Nanobody variants against a Streptomyces MarR family regulator

The starting design was a 124-residue nanobody, modelled with all three CDR loops against a largely helical surface of a Streptomyces MarR family transcriptional regulator.

Target: MTLNADEHALLRLIAQSPEPVAASDFFHTIRPANFERSAAEEDPRRVAWQEKQFGLYKAMIDLHDAGLIRIVHPANGERPDLMEATEAGHAALN

Starting nanobody: EVQLLESGGGEVQPGGSLRLSCAASGFTLKYYAMSWYRQAPGKQREWVSTIGVFGFTKYAESVKGRFTISRDNAKNTLYLQMSSLRAEDTAVYYCATDDRYLGGSLYGIGKLYWGQGTLVTVKP

The two are predicted to dock like this:
């Protein structure tokens, strides 16, 4: 199974974490915003960034469905799901 | 074209049950946290329940223990099973995408899709 660039970056950051971690904590790191917060909703850079953020969210779900990450602590309304790489996830990075 | 279509509303006696459905088209439901909201006549819309992409569920205190949110990703459909219904549950019920669980503080990401609503009436 070939990982796309976002899946690979996300899996690597999760796998490097010493503790279970929210995958979403890495989304800005992988795809930072390059527009002012006051930018209009229609601003092309904001729209493009939103599409990239949805892409990272899909990558997280697809990694989970592929068995490369797993939920250690389910979301509880105050924090998101906390995750770790599986054995298969670690292997996919090599 | 994105659509959310609610169904399953109707009239019911107090203590009764209804199951609401929300059929999604134009997008893949499994990638979205989903919520139910309701609006009673003359009141502001209020949050009822949320289901996360990995199955986490949360409920407003007023419905906890009586309502169950669920989804069937193969059918691209969200559900709300309502039981022990009370007169104060009378409202138009809406399903919607919910961005509260898309990584927390992602600004500008919550493209909100709403259904048109289904009426639930609990007789006095």
């Amino acid at each position: 199974m070939t990982l796309n660039a976002d899946e690979h970056a996300l899996l690597r950051l999760i796998a490097q974490s010493p503790e279970p971690v929210a995958a979403s904590d890495f989304f800005h790191t992988i795809r930072p915003a390059n527009f002012e917060r006051s930018a209009a909703e229609e601003d092309p850079r904001r729209v493009a960034w939103q599409e990239k953020q949805f892409g990272l969210y899909k990558a997280m779900i697809d990694l989970h469905d592929a068995g490369l990450i797993r939920i250690v602590h389910p979301a509880n309304g105050e924090r998101p799901d906390l995750m770790e790489a599986t054995e298969a996830g670690h292997a996919a990075l090599n | 074209e994105v659509q959310l279509l609610e169904s399953g509303g109707g009239e019911v006696q107090p203590g009764g049950s209804l199951r609401l459905s929300c059929a999604a088209s134009g997008f893949t439901l499994k990638y979205y946290a989903m919520s139910w909201y309701r609006q009673a006549p003359g009141k502001q819309r209020e949050w009822v329940s949320t289901i996360g992409v990995f199955g986490f569920t949360k409920y407003a205190e007023s419905v906890k223990g009586r309502f169950t949110i669920s989804r069937d990703n193969a059918k691209n459909t969200l559900y709300l099973q309502m039981s022990s219904l009370r007169a104060e549950d009378t409202a138009v019920y809406y399903c919607a995408t919910d961005d509260r669980y898309l990584g927390g503080s992602l600004y500008g990401i919550g493209k909100l899709y709403w259904g048109q609503g289904t009426l639930v009436t609990v007789k006095p």

In CDR1, Lys30 and Tyr31 met target Asp65 and Asp62, respectively. In CDR2, Phe54 lay against a patch around target Met60, Ile61 and Ile71, while CDR3 reached target Trp49, Gln53 and Tyr57. Numbering is sequential along each chain, and both have a Phe54; residues belong to the binder unless marked as the target's. All structures and binding effects here are computed and would need confirming by experiment.

Design 1. Lys111→Trp replaced a CDR3 residue with no steady target contact. The mutation was expected to reduce affinity. The variant could not be placed reliably, and the contacts offered no explanation.

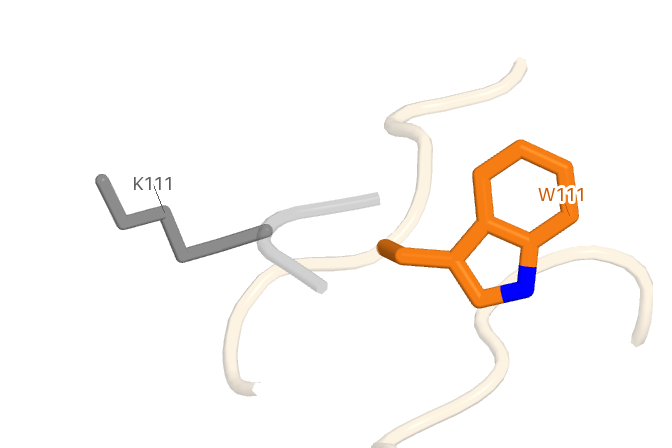
Lys111→Trp, with the old side chain gray and the new one orange; target residues, blue in other close-ups, are too distant to appear. Only one of the repeated predictions is pictured each time, with dashes for its possible hydrogen bonds; a bond that most other predictions lack is treated as absent in the text.

Design 2. Tyr31→Phe/Tyr32→Ala/Leu106→Trp altered CDR1 and CDR3. Tyr31 had lain along target Lys58, Ile61 and Asp62, hydrogen-bonding to the last; Tyr32 had rested on target Phe54, and Leu106 had grazed the surface. The design underperformed the start in silico. Its binding mode was uncertain, though losing the Tyr31 hydroxyl and Tyr32 ring may have contributed.

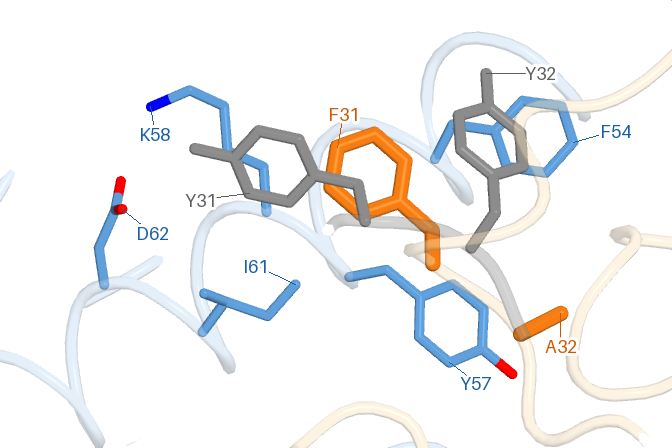
Tyr31→Phe/Tyr32→Ala beside target Phe54, Tyr57, Lys58, Ile61 and Asp62.

Design 3. Tyr32→Asp/Phe54→Leu/Leu102→His changed residues touching the target's Phe54, Ile61 patch and Tyr57, respectively. The result was a predicted loss. No dependable pose emerged; reduced hydrophobic packing was a plausible cause.

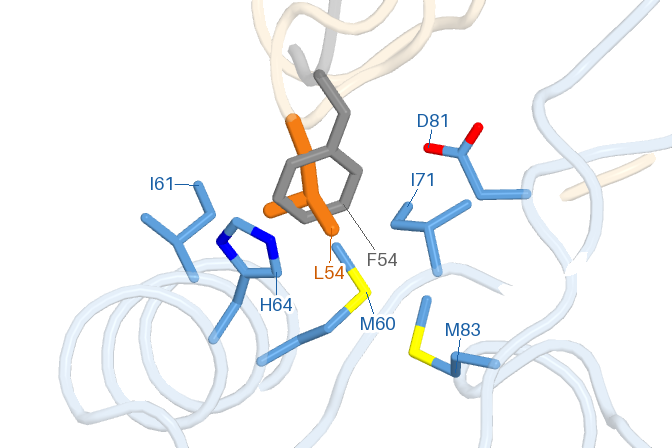
Phe54→Leu among target Met60, Ile61, His64 and Ile71.

Design 4. Ser105→Tyr enlarged a CDR3 residue that had no lasting contact. It outperformed the start in silico and became the best design so far. The ring met target Phe27, His28 and Trp49, while binder Phe54 lost target Met83. The added packing may have helped, although removing serine could also have changed the loop's shape.

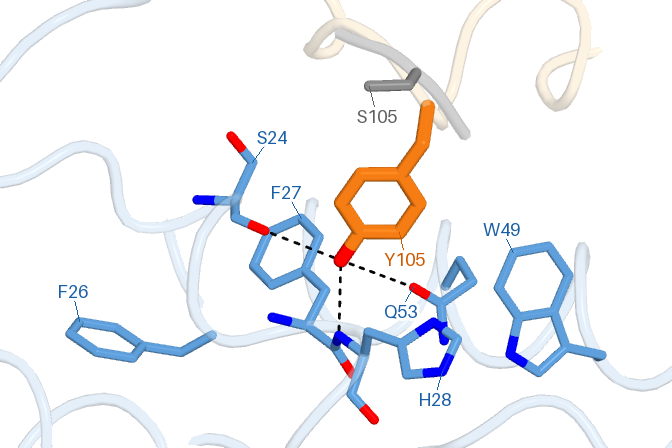
Ser105→Tyr with target Phe27, His28 and Trp49.

Design 5. Tyr105→His exchanged that ring, lying on target Phe27, His28 and Trp49, for a smaller one. Predicted affinity was essentially unchanged, and tyrosine stayed. Histidine held no steady contact, so the tyrosine's packing alone did not explain the previous gain.

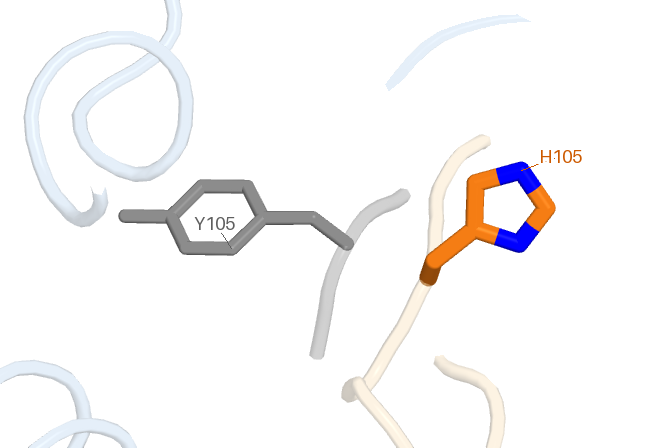
Tyr105→His, with the old binder laid onto the new pose and no target residue near enough to draw.

Design 6. Gly110→Ile added a side chain where CDR3 had no stable hold on the target. It was expected to enhance affinity and was carried forward. Ile110 settled against target Phe54 and Tyr57, probably burying exposed aromatic surface. Elsewhere, binder Tyr101 took over from Phe56 in contacting target Asn76.

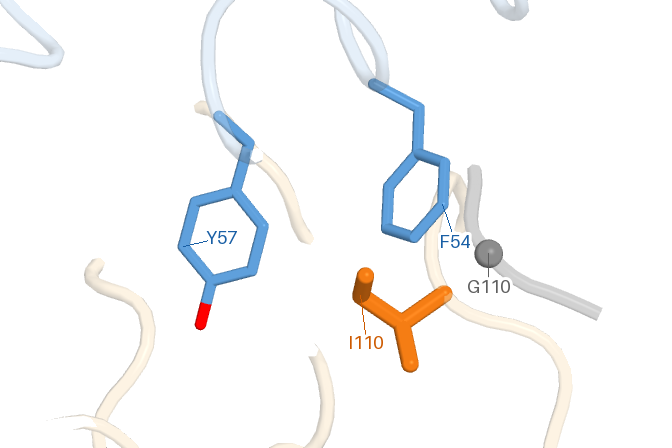
Gly110→Ile beside target Phe54 and Tyr57.

Design 7. Lys30→Thr/Tyr31→Glu/Ile109→Ser replaced the lysine now bridging target Asp62 and Asp65, the tyrosine bonded to target Asp62, and an isoleucine on target Gln50, Gln53 and Phe54. A large predicted loss followed. The complex could not be modelled confidently, but removing a positive charge and adding a negative one beside aspartates was probably unfavorable.

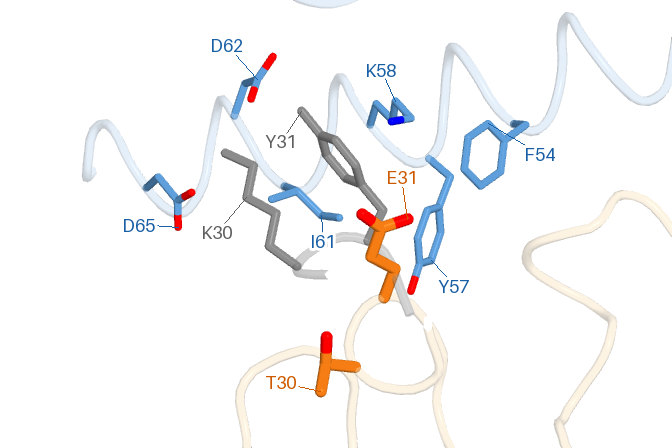
Lys30→Thr/Tyr31→Glu near target Lys58, Ile61, Asp62 and Asp65.

Design 8. Tyr32→Asn put a small amide in place of the ring on target Phe54. It greatly underperformed the best design so far in silico. Asn32 only brushed that residue, the binder shifted, and the Lys30 salt bridges and Tyr31 hydrogen bond disappeared despite new contacts elsewhere. The ring may have held CDR1 in register.

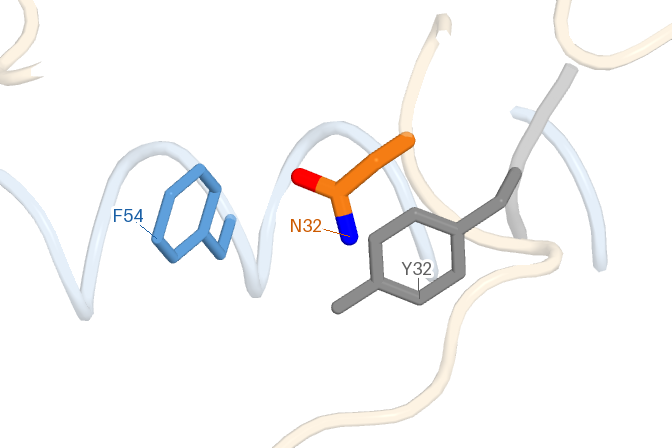
Tyr32→Asn beside target Phe54.

Design 9. Val53→Thr/Phe54→Ser/Ile109→Tyr changed the CDR2 residues covering target Ile61 and its surroundings, plus the isoleucine beside target Gln53. Affinity was expected to fall sharply. No trustworthy pose resulted; small hydroxyl side chains probably suited the largely nonpolar patch poorly.

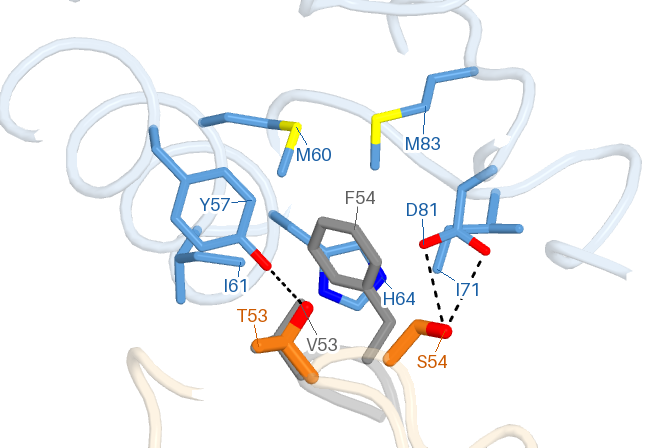
Val53→Thr/Phe54→Ser with target Tyr57, Met60, Ile61 and Ile71.

Design 10. Tyr31→Leu replaced the ring spanning target Lys58, Ile61 and Asp62. This brought a predicted loss. Leucine touched target Phe54 and Ile61, and its backbone bonded to target Tyr57, but neither it nor Lys30 kept a polar link to target Asp62, which likely explained the cost.

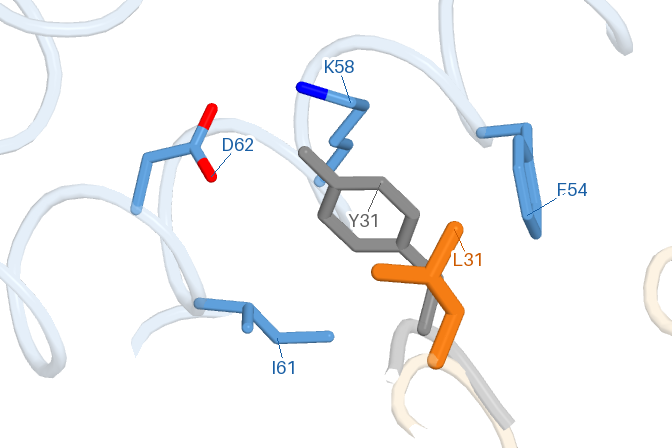
Tyr31→Leu among target Phe54, Lys58, Ile61 and Asp62.

Design 11. In Phe54→Tyr/Leu106→Asp/Ile110→Thr, the phenylalanine had occupied the target's Ile61 patch, the leucine had touched target Phe27 and Tyr57, and the isoleucine target Phe54 and Tyr57. The design underperformed badly in silico. The pose moved, and Tyr54 kept part of its patch, but Asp106 and Thr110 disengaged, suggesting that these aromatic surfaces preferred nonpolar partners.

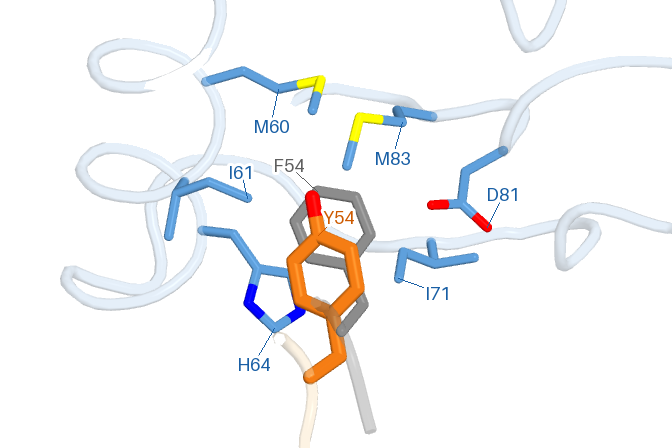
Phe54→Tyr with target Met60, Ile61, His64, Ile71 and Met83.

Design 12. Gly103→Ala/Tyr105→Asn/Gly108→Lys reworked CDR3. Gly103 had skimmed target Pro80, and Gly108 had lacked a steady partner. Tyr105 by now lay on target Ser24, Phe27 and Gln53, hydrogen-bonding to the last and to the backbone of target His28. The combination gave a predicted gain and became the best design so far. Lys108 formed a salt bridge with target Glu41, and Asn105 bonded to the backbone of target Ser24, which Leu106 now contacted and Ala103 grazed. The charge pair may have helped, but no mutation was tested alone.

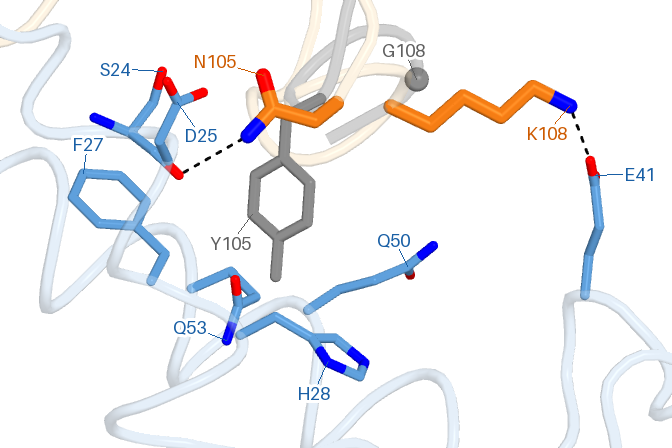
Tyr105→Asn/Gly108→Lys near target Ser24, Phe27, His28, Glu41 and Gln53.

Design 13. Tyr31→Arg/Phe54→Met/Tyr101→Phe altered residues contacting the target's Asp62, Ile61 patch and Gly77, respectively. The mutations were expected to reduce affinity substantially. Placement was uncertain, although losing the rings at 31 and 54 could have loosened the hold around target Ile61.

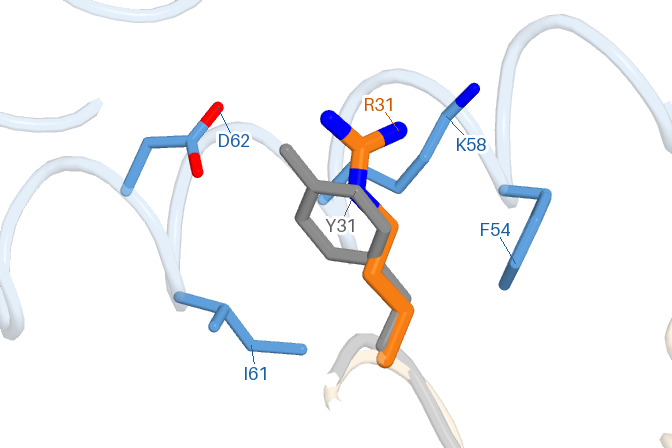
Tyr31→Arg, laid onto the earlier pose, with target Phe54, Lys58, Ile61 and Asp62.

Design 14. Phe54→Arg/Tyr101→Arg/Leu106→Val changed the rings on the target's Ile61 patch and Gly77, and shortened the leucine on target Ser24, Phe27 and Tyr57. The predicted loss was large. With no reliable pose, the cost of burying arginine in a mostly hydrophobic site remained only a possible reason.

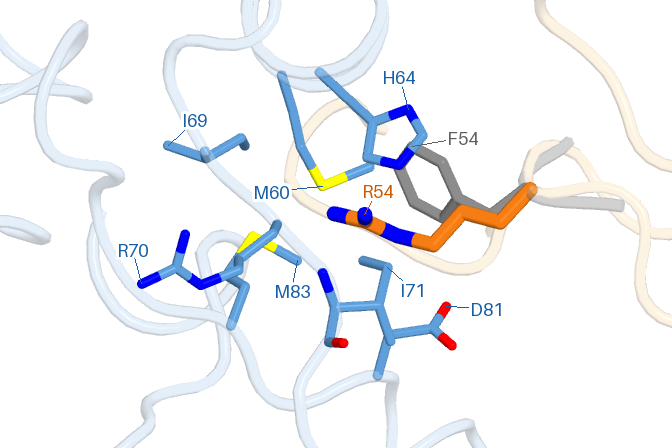
Phe54→Arg, laid onto the earlier pose, near target Met60, His64, Ile71 and Asp81.

Design 15. Tyr32→Met substituted a flexible chain for the ring on target Phe54. In silico it fell far below the best design so far. Methionine kept that contact, yet Ile109 lost target Phe54 and Lys108 lost target Glu41. As with asparagine, the effects spread, suggesting that tyrosine's shape helped position the binder.

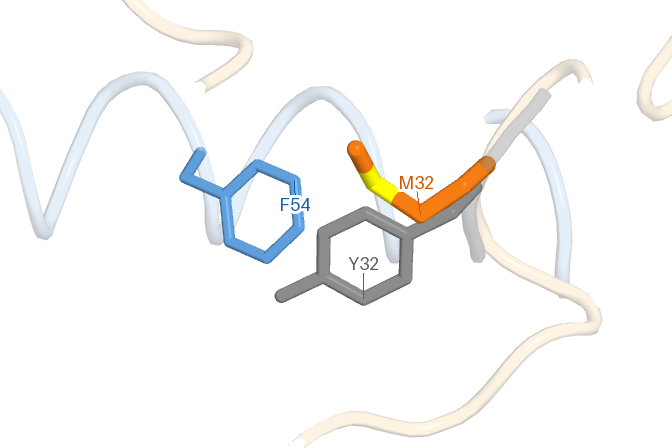
Tyr32→Met beside target Phe54.

Design 16. Phe54→Val shrank the side chain contacting target Met60, Ile61, His64, Ile71 and Asp81. This alone was expected to reduce affinity severely. No convincing pose was found; valine was probably too short to span the patch.

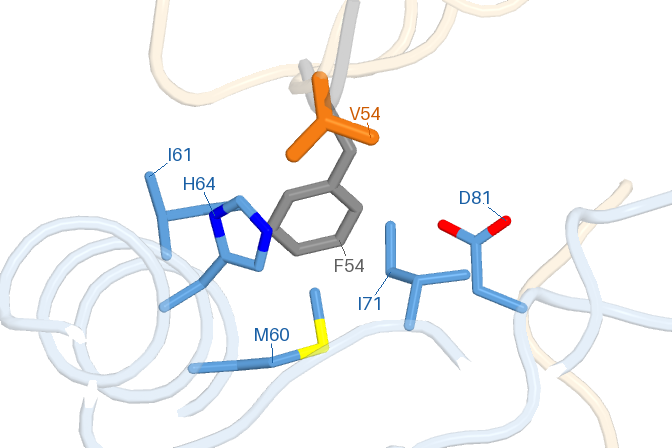
Phe54→Val among target Met60, Ile61, His64, Ile71 and Asp81.

Design 17. Tyr31→Leu, now made in design 12, again replaced the ring on target Lys58, Ile61 and Asp62. This time the predicted loss was large. Leucine found packing, but the polar links to target Asp62 vanished again. Leu102 also left target Tyr57 and Lys108 lost its packing against target Glu41, perhaps accounting for the greater cost.

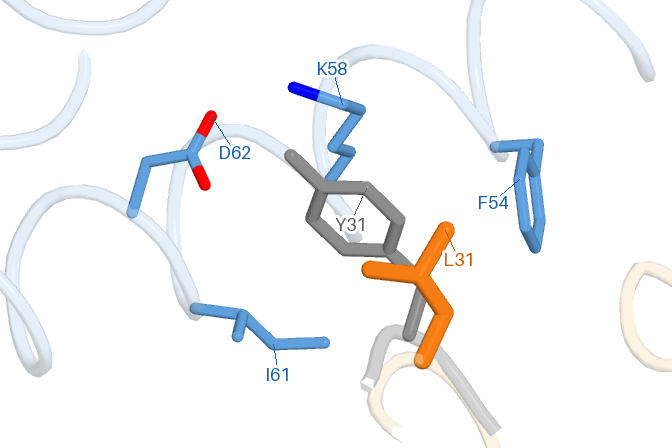
Tyr31→Leu with target Phe54, Lys58, Ile61 and Asp62.

The overall best was design 12, carrying Gly103→Ala/Ser105→Asn/Gly108→Lys/Gly110→Ile. It far outperformed the start in silico, with a confidently modelled interface.

Final nanobody: EVQLLESGGGEVQPGGSLRLSCAASGFTLKYYAMSWYRQAPGKQREWVSTIGVFGFTKYAESVKGRFTISRDNAKNTLYLQMSSLRAEDTAVYYCATDDRYLAGNLYKIIKLYWGQGTLVTVKP

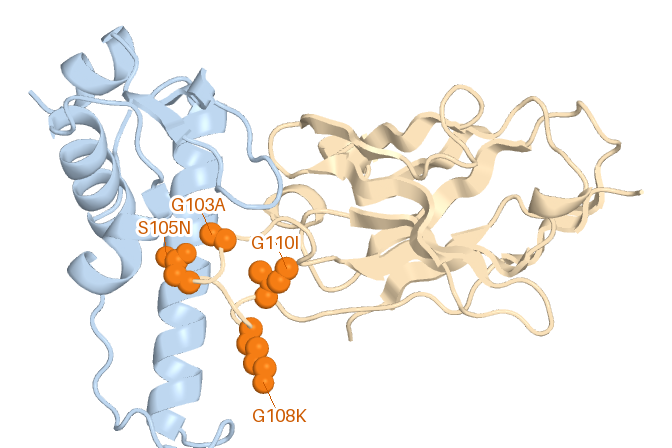
The final complex, with the target pale blue, the binder pale orange and side chains differing from the start as orange spheres.

The predictions favor an aromatic core: Tyr31 hydrogen-bonded to target Asp62, Tyr32 on target Phe54, and binder Phe54 across the target's Met60, Ile61 and Ile71. In CDR3 they favor aliphatic side chains at 102, 106, 109 and 110 over target Phe27, Phe54 and Tyr57, although only Ile110 was tested alone. Lysines at 30 and 108 complement the target's acidic Asp62, Asp65 and Glu41, while position 105 accepts varied side chains. The predictions argue against replacing the core rings, even with other hydrophobic residues, against tryptophan at 111 and, less certainly, against polar or charged substitutions over the nonpolar patches.